The target is a putative exonuclease from Enterobacterales, possibly just one domain of it.

Target sequence: MKHLMIDLETMDNKPTAASTSIGAVFFNPETGEMGEQFYQRVSLDSCVEHGLTMGASTVRWWMRQDAAARSEILNEDCLDLSLSLANLEAFVTEYSDPSKVQVWGNGAAFDNVILRNAAENAGLVNHYGSSGMTGMSQQLWSCPKILG

Starting binder sequence: DSFFRSFDRFASAAAGFSAKERIYIFYYLQLEQALEELKANSGGGDDSEAIKKLEKILEKARENLEEVLKEREKR

Predicted structure:
């Protein structure tokens, strides 16, 4: 498949945001068929060590969530940022051509910019900011409904 | 309609959805919005094929979301 949806759990609303998890799903936008899936929890400590940010409003939002929701970001079954991004790249490479994959995000310029910044701060090859990863920067996922 | 009521029931746990699970939720909601906009703007063009195609994609997305929510309940 050539289309990949990416979603991030973040601790900030800026391009420098630390991410606590990465979700990705290959899909066919012509049929709605969903393909291979990826999920990786990311060490928040490692994000901060690499200079990624946490915003006060986002932190307070998480504090107001119930215990089950907070446990998702407190779960220490996670990997350092560098390894998490390497695993994402391995996943993309296994099921597609990373130079041609079209990445879709929730407000696509936001997720792709966050991943690009994270990869650059971790010193990794950044496929997420390339033309292949940002070819759909004007994504259909521009403004999702507010979940409450 | 009943999907939105179920979604409201999860409002306090919305942050507890994994990023992967949220992909299915957001995809469904975006398709639903796109269909509503297409129907609202279908003012005398031949949009019936596009509406039917989008309805089929939305139904598939709904089925996928239902499966994801069922798998979540097992955790």
């Amino acid at each position: 498949m050539k289309h990949l949806m990416i979603d991030l759990e973040t601790m900030d609303n800026k391009p420098t945001a630390a991410s606590t998890s990465i979700g990705a799903v290959f899909f066919n936008p012509e049929t709605g068929e969903m393909g291979e899936q990826f999920y990786q929890r990311v060490s928040l400590d490692s994000c901060v060590e690499h200079g990624l940010t946490m915003g006060a409003s986002t932190v307070r939002w998480w504090m107001r969530q119930d215990a089950a929701a907070r446990s998702e970001i407190l779960n220490e079954d996670c990997l350092d940022l560098s390894l998490s991004l390497a695993n994402l790249e391995a996943f993309v490479t296994e099921y597609s051509d990373p130079s041609k994959v079209q990445v879709w995000g929730n407000g696509a310029a936001f997720d792709n910019v966050i991943l690009r910044n994270a990869a650059e701060n971790a010193g990794l090859v950044n496929h997420y900011g390339s033309s292949g990863m940002t070819g759909m920067s004007q994504q259909l996922w521009s403004c999702p409904k507010i979940l409450g | 309609d009943s999907f939105f009521r179920s979604f409201d029931r999860f409002a306090s746990a919305a942050a507890g959805f994994s990023a992967k699970e949220r992909i299915y939720i957001f995809y469904y909601l975006q398709l639903e919005q796109a269909l509503e906009e297409l129907k609202a703007n279908s003012g005398g063009g031949d949009d019936s094929e596009a509406i039917k195609k989008l309805e089929k994609i939305l139904e598939k997305a709904r089925e996928n979301l239902e499966e994801v929510l069922k798998e979540r309940e097992k955790r």

Every structure and binding effect described here is a computational prediction, not a measurement.

## Round 1: F26Y

Is the binder mutation F26Y predicted to weaken or strengthen binding to the target?

Result: Neither; it's steady. F26, on the binder's second helix, lies against target D7 and N106. Tyrosine adds a hydrogen bond to N106 but leaves D7, while binder K20 and N64 lose hydrogen bonds. These changes may cancel. The starting design remains the parent sequence, the best so far and the base for further mutations.

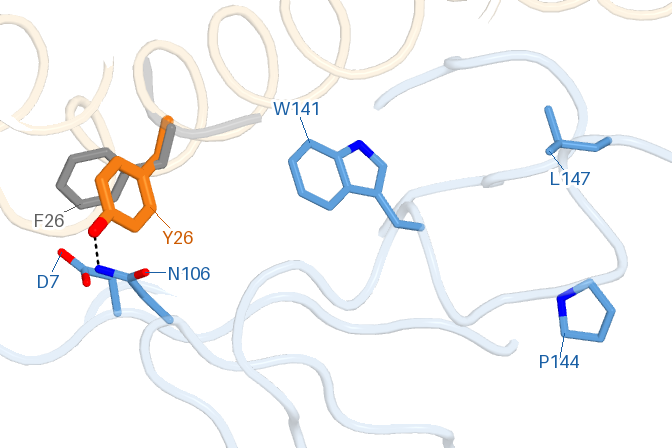
F26Y near target D7 and N106, with the old side chain gray, the new one orange and target residues blue. Dashes in these pictures mark polar contacts in a single prediction; the description keeps to bonds found in a majority of the models.

## Round 2: A19S

How would A19S change the binder's modelled engagement with the target?

Result: It leaves engagement essentially unchanged. A19, also on helix 2, touches target D7 and L8. Serine gives up L8 and hydrogen-bonds to target S21 and the G23 backbone. Those bonds may only repay the cost of taking a hydroxyl out of water. Alanine stays.

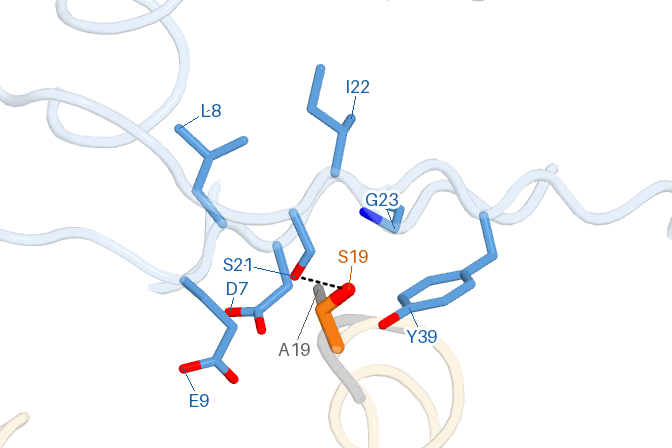
A19S beside target D7, L8, S21 and G23.

## Round 3: R9K+I57T

Is the binder expected to bind better with R9K+I57T?

Result: No, far worse. The variant has no reliable placement on the target. In the parent sequence, R9 on helix 1 makes no consistent contact, while I57 on helix 3 rests on the target's loop residues E30 and T31. The loss cannot be assigned to either mutation, and both are dropped.

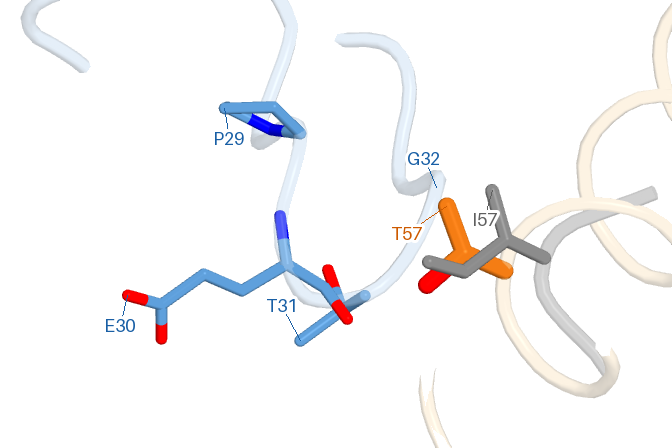
I57T beside target E30, T31 and G32.

## Round 4: G16Q+A19S+I57T

Could G16Q+A19S+I57T give the binder a tighter predicted hold?

Result: No, a much looser one, with no dependable docking. Binder G16 sits in a loop and grazes target A69 and E72; glutamine could crowd them or restrict the turn. A19S was neutral alone, so suspicion falls on G16Q, I57T or the combination. None is kept.

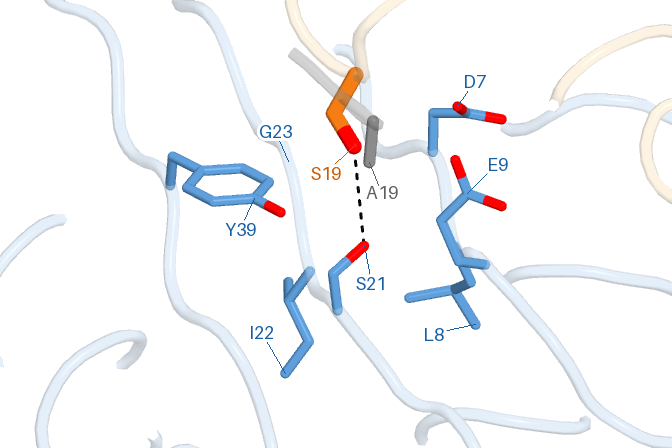
A19S with target D7, L8, S21 and G23.

## Round 5: K20V

Does K20V improve predicted binding?

Result: Yes. K20, on helix 2, lies along target Q37 and Y39 and hydrogen-bonds to Q37. Valine keeps only Y39. Binder A19 now also reaches Y39, and L31 meets target L140, although the salt bridge from binder R75 to target E72 disappears. A compact nonpolar group probably suits the Y39 ring better than a long, charged one. This variant becomes the parent sequence.

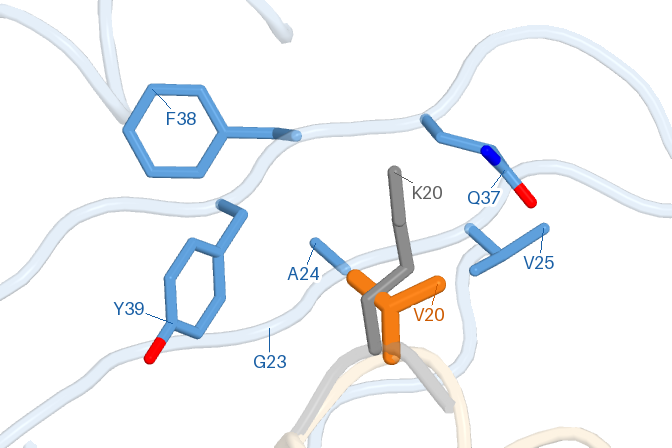
K20V beside target Q37 and Y39.

## Round 6: A19H+L54V

Is A19H+L54V expected to weaken or strengthen binding?

Result: Neither; it's steady. Where binder A19 touches target D7 and Y39, histidine also spreads across L8, E9 and S21 through G23, hydrogen-bonding to D7 and S21. Position 54, on helix 3, has no consistent contact with either side chain. The binder shifts: its R9 gains a salt bridge to target D111, but its A15 leaves target W61 and W62. The gains and losses seem to balance, and the parent sequence stands.

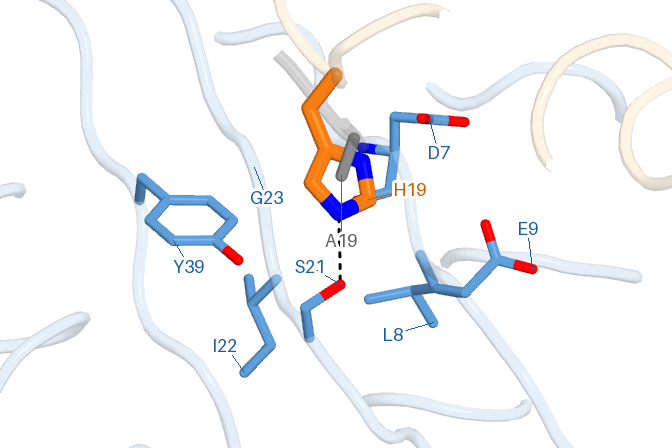
A19H among target D7, L8, E9, S21 and Y39.

## Round 7: R22K+I23L+L31K

How would R22K+I23L+L31K change predicted engagement?

Result: It weakens engagement. All three sit on helix 2. Lysine at 22 preserves the salt bridges to target D7 and E9 but loses arginine's hydrogen bond to the L8 backbone. Leucine at 23 still covers target M5, I6, D7, A24 and V25, but trades G23 for W141. Lysine at 31 abandons target L140, and the binder shifts. Any of these could contribute, and all are discarded.

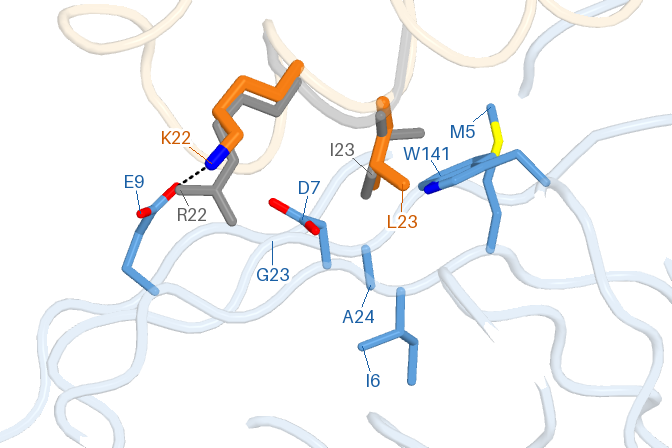
I23L and R22K with target M5, D7, E9, G23 and W141.

## Round 8: F4M+V20G+E37K

Does the binder bind better in the model with F4M+V20G+E37K?

Result: No, far worse, and no convincing complex emerges. In the parent sequence, loop residue F4 has no regular target partner, and E37 on helix 2 only brushes target W141. V20G is a plausible cause, since glycine removes the side chain facing target Y39 and tends to destabilize helices, but it is not tested alone. Nothing carries forward.

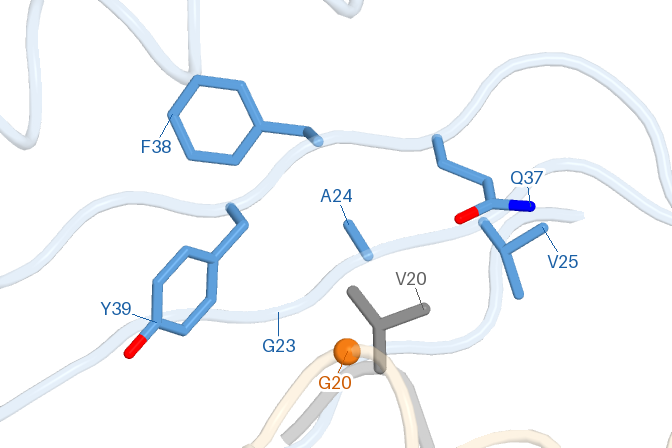
V20G beside target Q37 and Y39.

## Round 9: K60T

Could K60T give the binder a tighter computed hold?

Result: No, the hold stays similar. K60, on helix 3, forms a salt bridge with target E33. Threonine settles against target G32 instead, and binder L31 loses target L140. The salt bridge therefore looks dispensable, though lysine is retained.

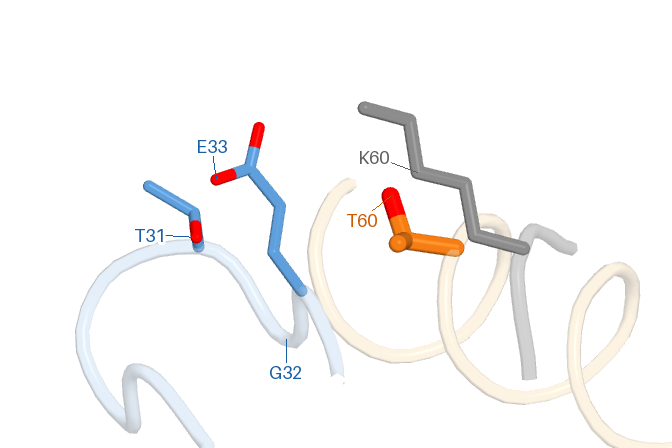
K60T next to target T31, G32 and E33.

## Round 10: Y24L+K60R

Does Y24L+K60R improve modelled binding?

Result: No, it makes binding much worse, leaving the binder's position uncertain. Y24, on helix 2, covers target V25, M34 and Q37 and hydrogen-bonds to Q37. Leucine has neither its ring nor its hydroxyl. Because K60R conserves charge at a position that tolerated threonine, Y24L is the likelier cause. Both are rejected.

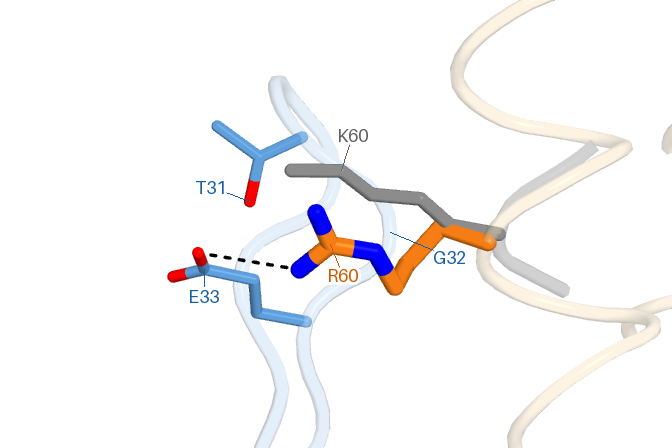
K60R next to target T31, G32 and E33.

## Round 11: F7L+Y27E+L31H

Is F7L+Y27E+L31H predicted to weaken or strengthen binding?

Result: It weakens binding greatly, and no trustworthy pose is found. Binder Y27, on helix 2, normally nestles against target M5, F27 and M34, where a charged glutamate would probably fit poorly. L31H also puts a polar group opposite target L140, while F7L alters a loop residue with no consistent contact. Their effects cannot be separated, and the parent sequence stays.

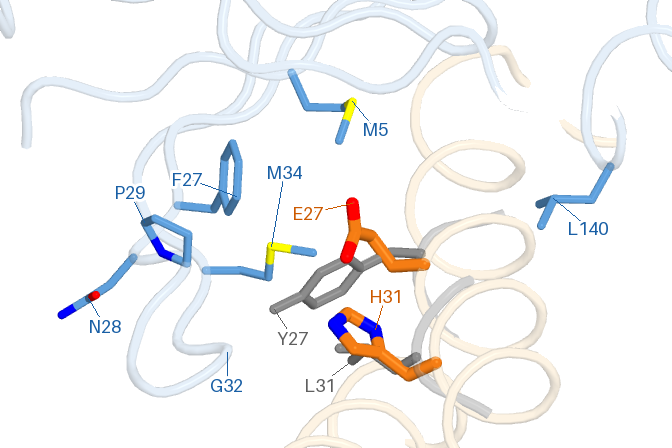
Y27E and L31H with target M5, F27, M34 and L140.

## Round 12: L31W

How would L31W change the binder's expected engagement?

Result: It weakens engagement. Leucine meets target L140, whereas tryptophan only skims target P29. Binder F3 and F7 pick up target G107 and F110, but binder A15 loses target W61 and W62, and the salt bridge from binder K53 to target E30 breaks. The bulky ring may disturb how the binder sits. Leucine stays.

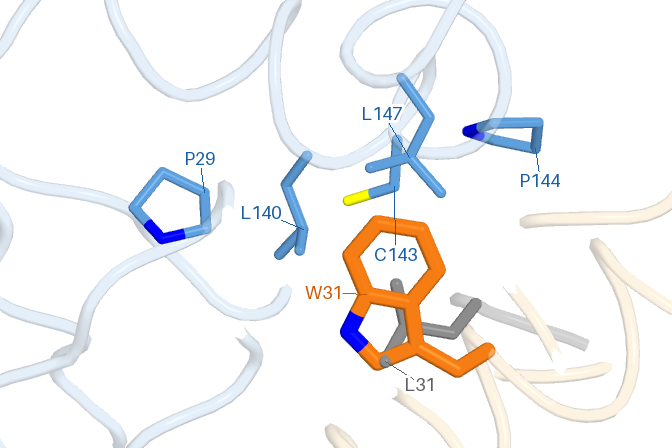
L31W near target P29 and L140.

## Round 13: S12P+L29Q

Is the binder predicted to bind better with S12P+L29Q?

Result: Yes, better. S12, on helix 1, barely reaches target W61, and proline makes no consistent contact. Nor does either residue at 29, on helix 2, so direct contacts do not explain the gain. The binder does shift: its R9 hydrogen-bonds to the target N106 backbone, and its F10 and A13 replace A15 against target W61. Target W62 and the contact from binder A19 to target Y39 are lost. Proline may reshape helix 1, but its effect is not isolated. Both mutations enter the parent sequence.

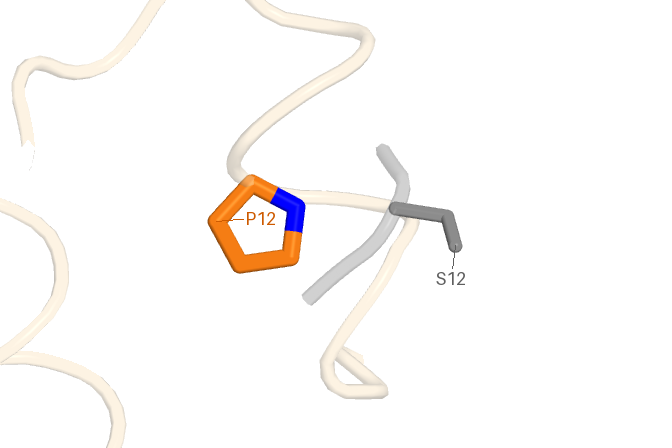
S12P, with the old binder laid onto the new pose and no target residue close enough to draw.

## Round 14: Y27F+Q30Y+I57T

Could Y27F+Q30Y+I57T give the binder a tighter modelled hold?

Result: Yes, a tighter hold. Phenylalanine at 27 keeps target M5, F27 and M34 and adds P29 and G32. At 30, on helix 2, glutamine touches target M136 and S137, while tyrosine meets W104, pairing aromatic side chains. Threonine at 57 stays on target E30 and T31 and adds a hydrogen bond to the E30 backbone. The binder shifts, and its A13, L31 and E37 lose contacts.

Better packing and the new bond may both help, but no single mutation can take the credit. I57T, present in rounds 3 and 4, is evidently not harmful in every setting. All three join the parent sequence.

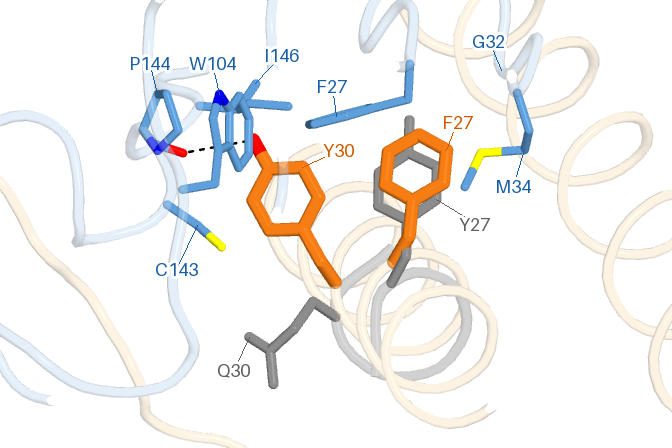
Y27F and Q30Y with target F27, G32, M34 and W104.

## Round 15: F10R+E37R

Does F10R+E37R improve computed binding?

Result: No, it's roughly neutral. Arginine at 10, on helix 1, lies against target W61 as phenylalanine does, perhaps because its flat, charged end also suits an aromatic ring. Position 37 has no consistent contact before or after. A shift brings binder Y30 to target W141 and pairs binder K53 with target E30, without net benefit. The parent sequence is unchanged.

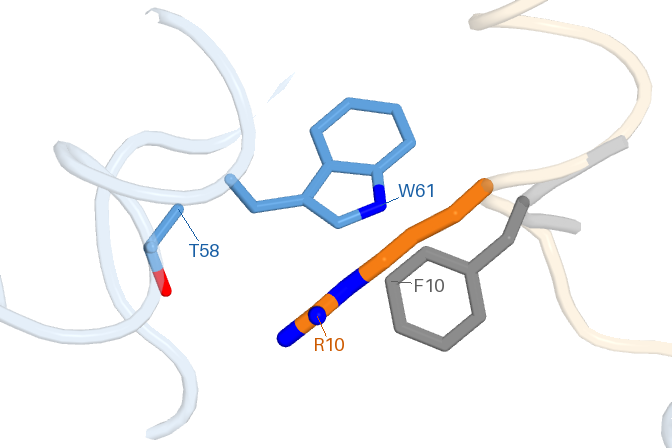
F10R near target T58 and W61.

## Round 16: Y24F+Y30F

Is Y24F+Y30F expected to weaken or strengthen binding?

Result: Neither; it's steady. Phenylalanine at 24 loses the hydrogen bond to target Q37 but still touches Q37 and M34, and adds V25. At 30 it keeps target W104 and adds M136, Q139 and L140. The rings seem to matter more than the hydroxyls, although opposing effects could cancel. Both tyrosines stay.

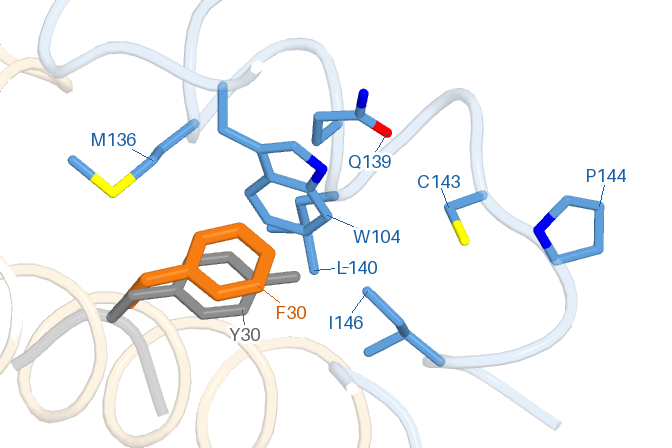
Y30F with target W104, M136, Q139 and L140.

## Round 17: F4M+F10M+V20E

How would F4M+F10M+V20E change modelled engagement?

Result: It weakens engagement severely, with no credible docking. F10M removes the ring facing target W61, and V20E places a negative charge by target Y39. Losing valine may again be costly, but round 8 also contains F4M, which could matter despite F4 having no regular target contact. None is adopted.

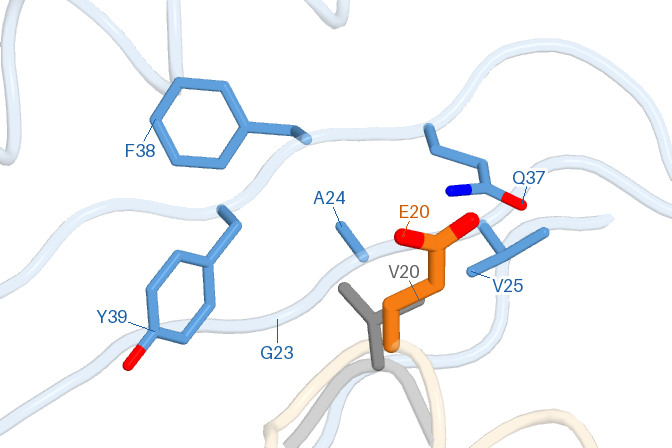
V20E beside target Q37 and Y39, with the variant laid onto the earlier design's pose.

## The resulting design

The best design comes from round 14 and carries S12P+K20V+Y27F+L29Q+Q30Y+I57T. It is predicted to bind far better than the start, with a confidently modelled interface.

Its sequence is: DSFFRSFDRFAPAAAGFSAVERIYIFFYQYLEQALEELKANSGGGDDSEAIKKLEKTLEKARENLEEVLKEREKR

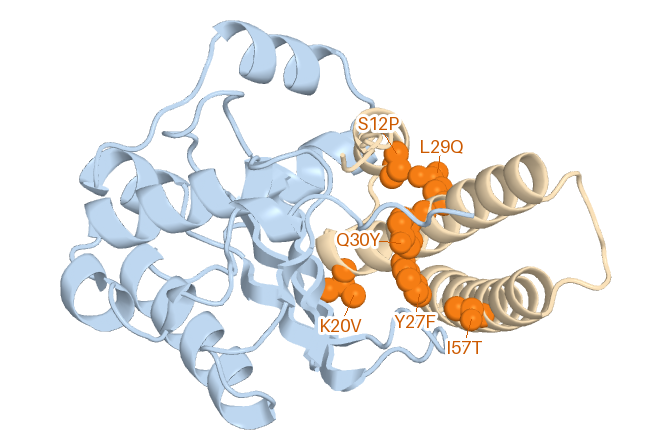
The whole final complex, with the target pale blue, the binder pale orange and side chains that differ from the start as orange spheres.

## What the predictions favor

Binder helix 2 carries most of the interface. The predictions favor a compact nonpolar residue at 20 against target Y39, the clearest gain from a single mutation. The best design also keeps isoleucine at 23 on the target strands around M5 and V25, and arginine at 22 against acidic D7 and E9. Aromatic rings suit 24, 26, 27 and 30, facing target M34, N106, F27 and W104 respectively. Position 19 accepts alanine, serine or histidine.

On helix 1, binder R9 pairs with target D7 and D111, while phenylalanine or arginine at 10 meets target W61. Proline at 12 and glutamine at 29 are favored as a pair. On helix 3, binder T57 and N64 hydrogen-bond to the backbone of target E30 and G32.

The predictions disfavor tryptophan at 31. With less certainty, since these come only in combinations, they warn against glycine or glutamate at 20, leucine at 24, glutamate at 27, and lysine or histidine at 31. Extra hydrogen bonds at 19 or 26 bring no predicted gain.